Designing a minibinder for Trichomonas vaginalis vacuolar protein sorting-associated protein 29

Target sequence: MLVLIIGDMFIPYKAHEISQVFREKLGPNKIHQILCTGNVCVKEELDYLRTICNEIVVVRGELDDEGVSNIDQTVLTIGGFRVGLVSSVGILPPRDPAAYALKQRELDVDILIHGGTHKASAYVYDNHFYLDPGTATGAFTPLSPKPTPTFILLNVQGTTAVAYIYTLNEDGTIGVTKERFTKDE

Starting binder: DAERRLERALERKLDAARRQFGELESVEPRRGAYPHDDFDAIDLVVHVRVRRLDGTEFELELSAARRRRRR

Predicted structure:
Amino acid sequence: MLVLIIGDMFIPYKAHEISQVFREKLGPNKIHQILCTGNVCVKEELDYLRTICNEIVVVRGELDDEGVSNIDQTVLTIGGFRVGLVSSVGILPPRDPAAYALKQRELDVDILIHGGTHKASAYVYDNHFYLDPGTATGAFTPLSPKPTPTFILLNVQGTTAVAYIYTLNEDGTIGVTKERFTKDE
Amino acid sequence: DAERRLERALERKLDAARRQFGELESVEPRRGAYPHDDFDAIDLVVHVRVRRLDGTEFELELSAARRRRRR
């Protein structure tokens, strides 16, 4: 099962579009579900995401227009995992691993997906998996004024998940890193 | 219109802070340009002081920014 984790697009308020290189990777009929951390920000871009996959969950970011999403967080079951999806504005202070661990405990999830940092990451801590897709457009934030564009593809098979972080390098090539998580019984 | 979007963004960040920490002790809004070489941004900034249950305190800076169009 292939899940796209994406967010902090900020179109059109901080960026014009997702790059063509990324759009070519995200063609239709490849992705089984989209989990979006918010900051889409307009309905037209939400409609674009629906062309990739109709099974989509979006949590509301700070600059999202009305009608994009009305939820700040949610819990899903994906394969053998409980998955928390939390808005880019939902966990404070940003970039604080202790804050993310507290949110994981609050939601009682195996995998916690959050945004707001504009720097993609995937790591295992205390037998839980933490995912941040960064910004799909390289949109600036005060804490990260020149971020690189990123998204995550999560491959879920039973109780094993592999997160692939896709980065758009300055030369137009795509870099890929990965992190594996297997849930203990 | 742009300014209203920034104010809404800041209010959403304040709401998230209130949900996570409860009542906020100090809120000091300011408005200013963010000093970045690569882009112009307009920012609304709020500093909040948070008191934890164990009596310790820390500050958060909550901000909302946008890019101005370059010429």

Every structure and outcome here comes from computation, with nothing measured at the bench.

1. What do A16L, F39P and L60A do to the starting binder? Prediction: together they diminish binding. On the binder's helix, Leu16 reaches target Asp72 and Val89, where alanine made only glancing contact, while loop position 39 stays off the target. Shortening Leu60, in the third strand, removes its packing against target Leu92, and in the shifted pose binder Gln20 leaves Leu92 too. Uncovering that hydrophobic side chain may be the cost. The starting design remains the incumbent, the best so far.

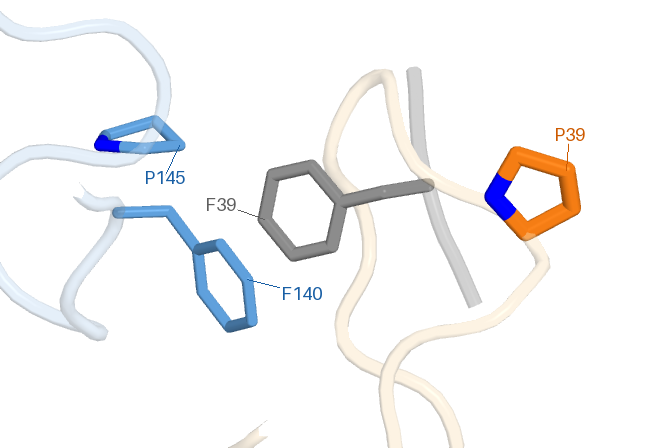
F39P near target Phe140 and Pro145, with the old side chain gray, the new one orange and target residues blue. In every panel, a dashed line is a polar contact in that particular model; the text goes by what most predictions agree on, which may be fewer bonds.

2. How does the incumbent respond to R12G, L60A and R66E? Prediction: the set is computed to be unfavorable. Binder Arg12, despite the nearby positive charge of target Arg60, packs against it and Glu62 and hydrogen-bonds to the backbone of Gly61, Glu62 and Asp64. Glycine keeps none of this and can also weaken a helix. The pose moves, with binder Ala60 trading target Leu92 for Pro93 and Glu66 just brushing target Leu63.

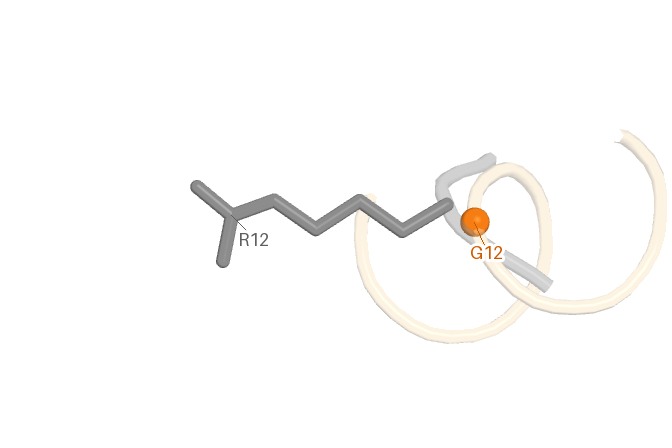
R12G, with the old binder laid onto the new pose and no target residue near enough to draw.

3. What follows from Q20G, Y34F and R66I? Prediction: binding is greatly diminished, and no reliable pose emerges. In the incumbent, Gln20 rests on target Leu92 and hydrogen-bonds to its backbone, Tyr34 in the first strand lies against target Pro142, and Arg66 has no lasting partner. Losing the glutamine is a plausible cause, but the three substitutions cannot be separated.

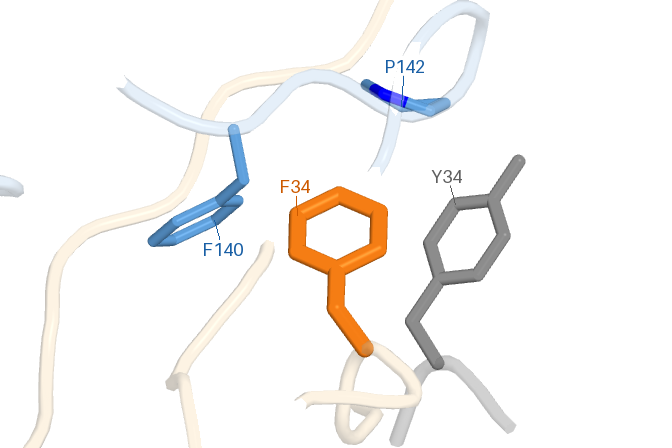
Y34F beside target Phe140 and Pro142.

4. What about E23P in a loop, with D43V and E61D in the second and third strands? Prediction: they boost binding, and this design becomes the incumbent. None of the three positions holds a steady target contact before or after. Elsewhere, binder Arg5 gains a hydrogen bond to target Tyr13, packing with Leu63 and a salt bridge to Asp65. The effect may come through the binder's fold, since valine suits a strand and proline stiffens a loop.

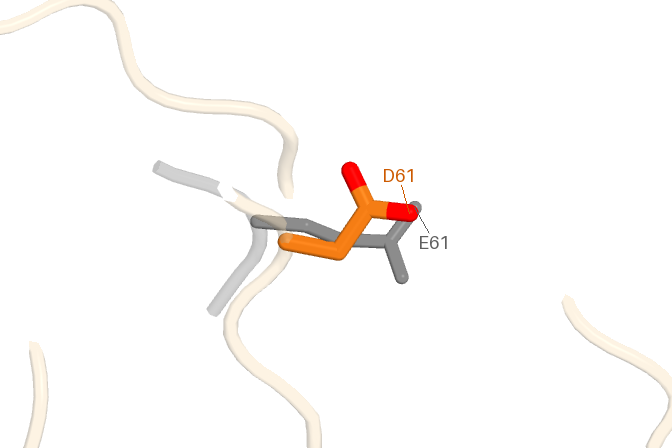
E61D, with no target residue close enough to appear.

5. How do A9H and F39E fare? Prediction: they are strongly unfavorable, leaving no trustworthy pose. The incumbent's helix sets Ala9 against target Glu62 and Leu63, and its Phe39 now lies on target Phe140. Histidine may be too large for the first site, and a charged glutamate is a poor match for the aromatic ring at the second.

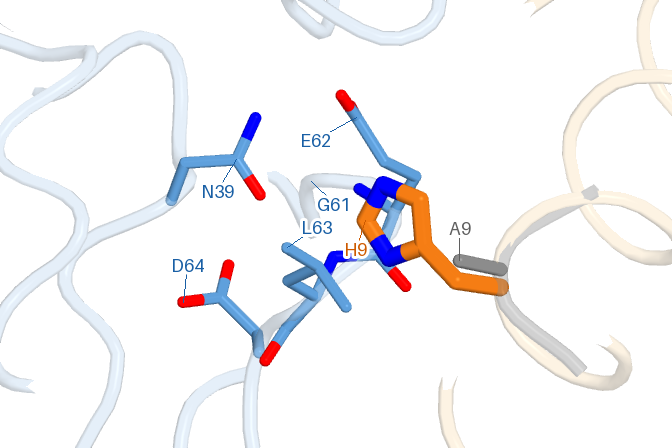
A9H, laid onto the earlier design's pose, among target Gly61, Glu62, Leu63 and Asp64.

6. And if the same positions take A9L and F39L? Prediction: the pair sharply diminishes binding. The binder adopts a different pose, in which Leu9 has no steady contact and Leu39 leaves target Phe140 for Lys14, Ala15 and His16. Both larger residues tried at position 9 accompany a loss of the pose, suggesting that the helix needs a small side chain there.

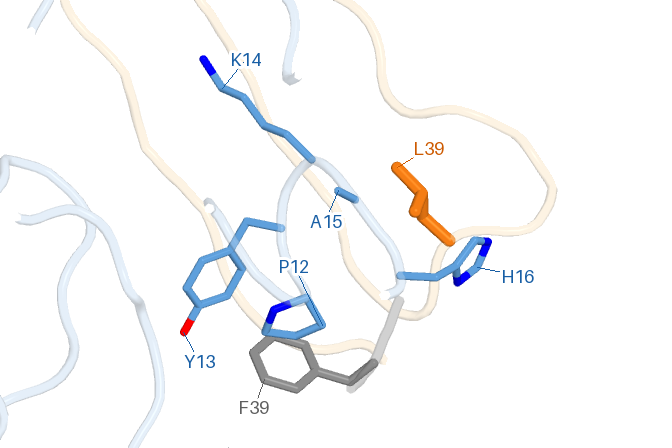
F39L beside target Lys14, Ala15 and His16, with the old binder laid onto the new pose.

7. What is the effect of R5M and F21L, both on the helix? Prediction: binding is essentially unchanged, so the incumbent stays. Met5 gives up arginine's hydrogen bond and salt bridge but still lies against target Tyr13 and Leu63. Leu21 covers target Leu92 as phenylalanine did, and binder Gln20 gains a hydrogen bond to the backbone of target Gly90. Retained packing may be enough at these two positions.

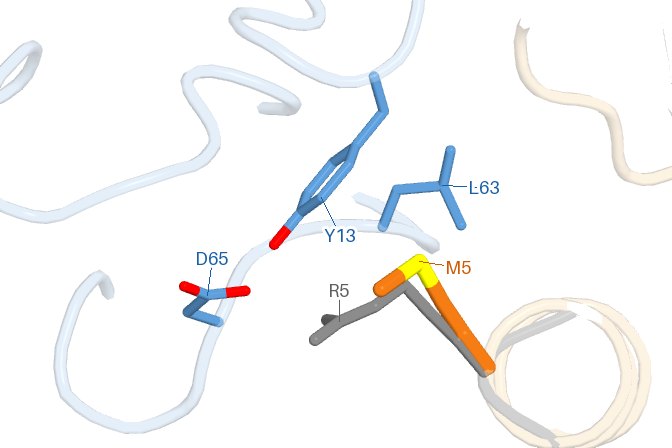
R5M with target Tyr13, Leu63 and Asp65.

8. Where do A65V and R67Y, in the third strand, lead? Prediction: they are computed to be highly unfavorable. Val65 adds target Pro142 to alanine's contact with Phe140. Tyr67 packs on target Lys14 and Phe140 and hydrogen-bonds to the latter's backbone, but arginine's hydrogen bonds to the backbone of Tyr13 and Lys14 disappear. The added bulk may pull the strand away from that target loop. Binder Arg5 also loses its salt bridge.

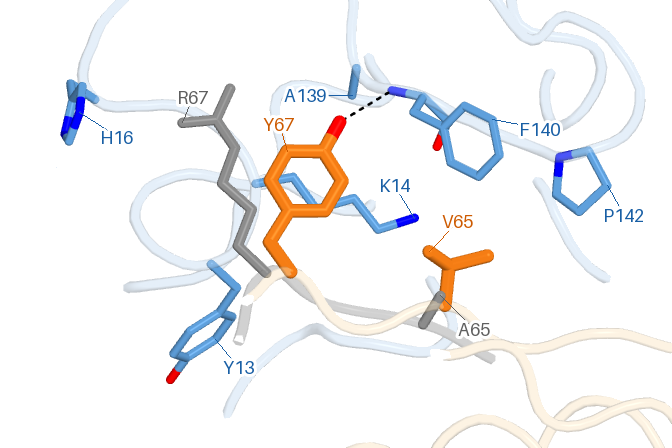
R67Y and A65V near target Tyr13, Lys14, Phe140 and Pro142.

9. What happens with A17E and R66N? Prediction: binding is heavily diminished. Helix position 17 only skims target Leu92 as either residue. Binder Arg66 has been lying against target Tyr13 since step 4, and the shorter asparagine loses that contact. The pose shifts, and binder Arg5 forfeits its step 4 gains, so a loosened hold around Tyr13 is a reasonable explanation.

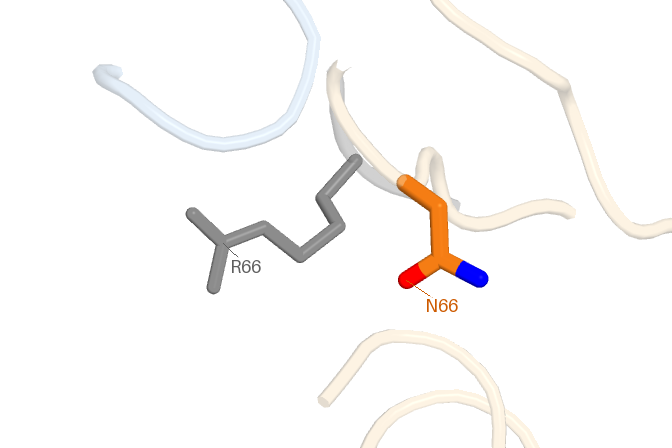
R66N, with the old binder laid onto the new pose and no target residue within drawing range.

10. What comes of R5F, K13L and R66S? Prediction: the combination is unfavorable. Phe5 and Leu13 preserve the helix's packing on target Tyr13, Leu63, Glu62 and Val89, but neither can form the old salt bridges to Asp65 and Glu62. Ser66 exchanges packing on target Tyr13 for a hydrogen bond to its backbone. Since Met5 was tolerated, the loss of Arg5's charge alone seems an insufficient explanation.

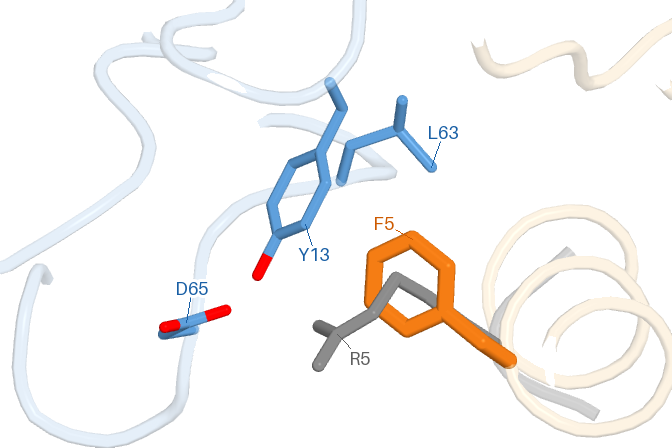
R5F next to target Tyr13, Leu63 and Asp65.

11. How does the incumbent take E11Q and F39L? Prediction: the pair is favorable and supplies the next incumbent. Helix position 11 has no steady target contact either way. Leu39 keeps target Phe140 and adds Pro145, a nonpolar surface suited to leucine, though the removed charge at position 11 could also contribute. F39L was present in step 6 too, which makes A9L the likelier source of that loss.

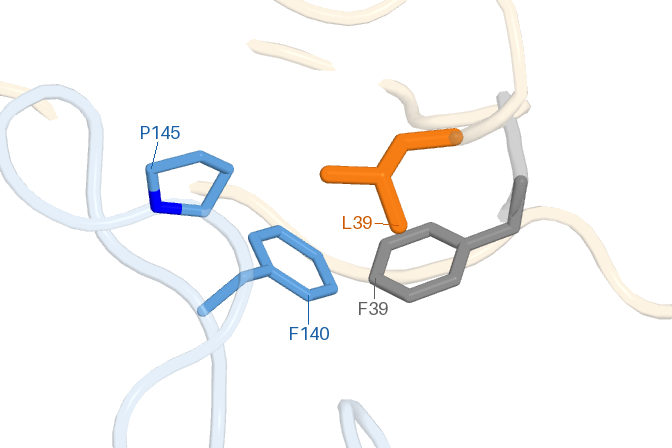
F39L with target Phe140 and Pro145.

12. What do R12F and D38H bring? Prediction: their net effect on binding is neutral, and neither is kept. Phe12 loses arginine's hydrogen bonds to the target backbone but lies across Arg60, Gly61, Glu62 and Val89, and it removes the meeting of like charges. Those changes may offset each other. Loop position 38 makes no lasting contact. Set beside step 2, this suggests that position 12 needs bulk more than charge.

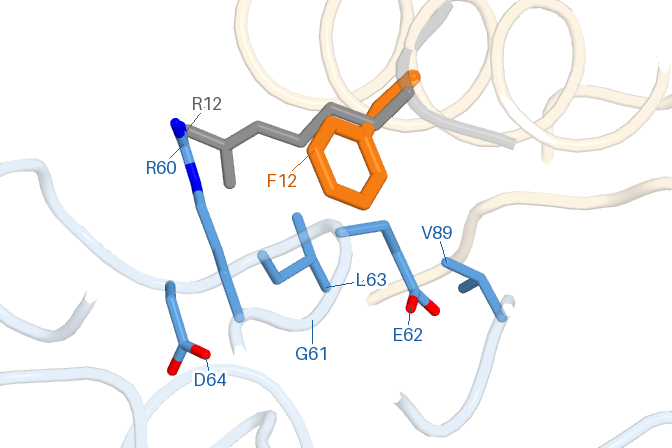
R12F among target Arg60, Gly61, Glu62 and Val89.

13. What results from R5I and R66N? Prediction: they diminish binding. Ile5 retains only packing on target Tyr13, missing the Leu63 contact that methionine kept. Asn66 merely grazes target Tyr13, Lys14 and Phe140, and binder Arg67 loses its backbone pairing with Tyr13. Binder Arg8 picks up the salt bridge to target Asp65, apparently without making up for the weaker hold on Tyr13.

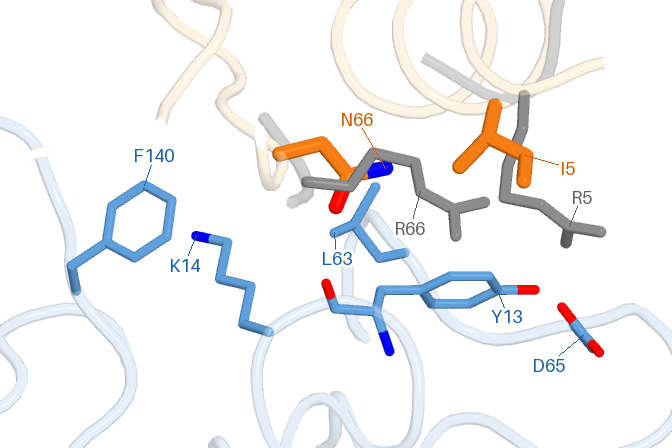
R5I and R66N around target Tyr13, Lys14, Leu63, Asp65 and Phe140.

14. What about H47F in the second strand and A64I in the third? Prediction: they are computed to boost binding, and both are carried forward. Neither old residue had a steady target contact. Now Phe47 lies on target Pro142 and Leu143, and Ile64 on target Tyr13 and Leu63. The pose shifts and sheds salt bridges to target Glu62 and Asp72, so burying these two hydrophobic patches appears to be worth more.

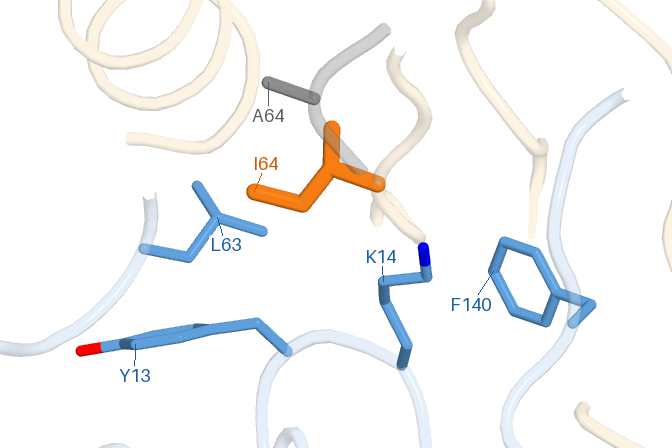
A64I near target Tyr13, Lys14, Leu63 and Phe140, with the old binder laid onto the new pose.

15. How do F58L, L62A and R67K, all in the third strand, compare? Prediction: binding stays about level, and the incumbent stands. Position 58 slides from target Pro93 and Pro94 to Leu92 and Pro93. Ala62 loses leucine's contact with target Glu62, and Lys67 lacks arginine's hydrogen bond to the backbone of target Pro12. The helix regains its salt bridges to target Glu62 and Asp72, which may compensate.

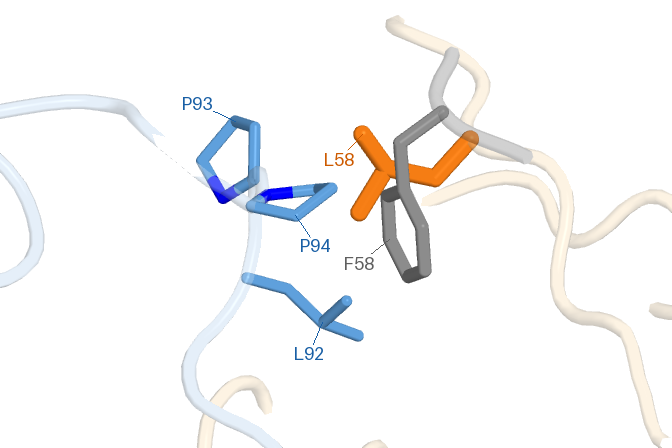
F58L beside target Leu92, Pro93 and Pro94.

16. What do F58M and A65G do? Prediction: they are markedly unfavorable and are not retained. Met58 keeps target Pro93 but loses Pro94. Binder Ala65 pairs its backbone with target Tyr13 and rests on Phe140, whereas glycine loses the pairing and hardly reaches the ring. The pose shifts, and binder Arg5 loses its polar contacts. Because Leu58 also left Pro94 without an overall penalty, the flexible glycine is the stronger suspect.

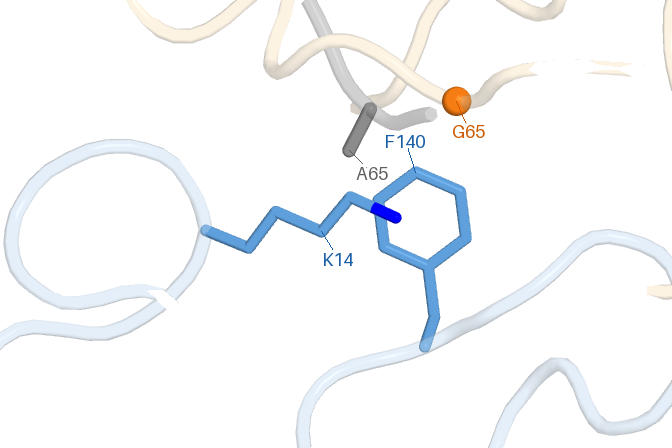
A65G near target Lys14 and Phe140, with the old binder laid onto the new pose.

The best design is the one from step 14, carrying E11Q, E23P, F39L, D43V, H47F, E61D and A64I. It is predicted to bind far better than the start, with a confidently modelled interface.

Final binder: DAERRLERALQRKLDAARRQFGPLESVEPRRGAYPHDDLDAIVLVVFVRVRRLDGTEFELDLSIARRRRRR

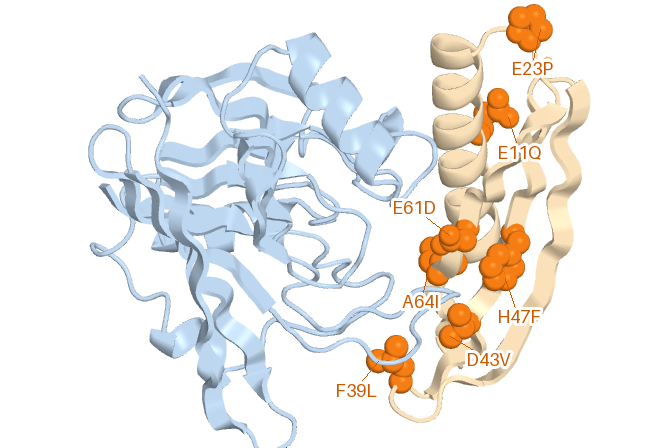
The final complex, with the target pale blue, the binder pale orange and side chains that differ from the start as orange spheres.

What does this target want from a binder? The predictions favor hydrophobic coverage of three patches. Binder Leu39, Val43, Val45 and Phe47 cover target Phe140, Pro142 and Leu143. Binder Ile64 sits on target Tyr13 and Leu63. Binder Phe21, Phe58 and Leu60 cover target Leu92 to Pro94, with leucine tolerated at 21 and 58. Polar contacts accompany this packing: binder Gln20 bonds to the backbone of target Leu92, Asp61 pairs with target Arg95, and Ser63 bonds to target Lys14.

On the binder's helix, the predictions favor a long side chain at 5, arginine or methionine, a small one at 9, and a bulky one at 12, arginine or phenylalanine. In the third strand they favor alanine at 65, its backbone paired with target Tyr13, and arginine at 66, although that residue has no steady contact in the final model. They argue against enlarging Ala9, trimming Leu60, putting tyrosine at 67 and placing glycine at 12, 20 or 65. Each of these preferences is an inference, because every step changes more than one residue.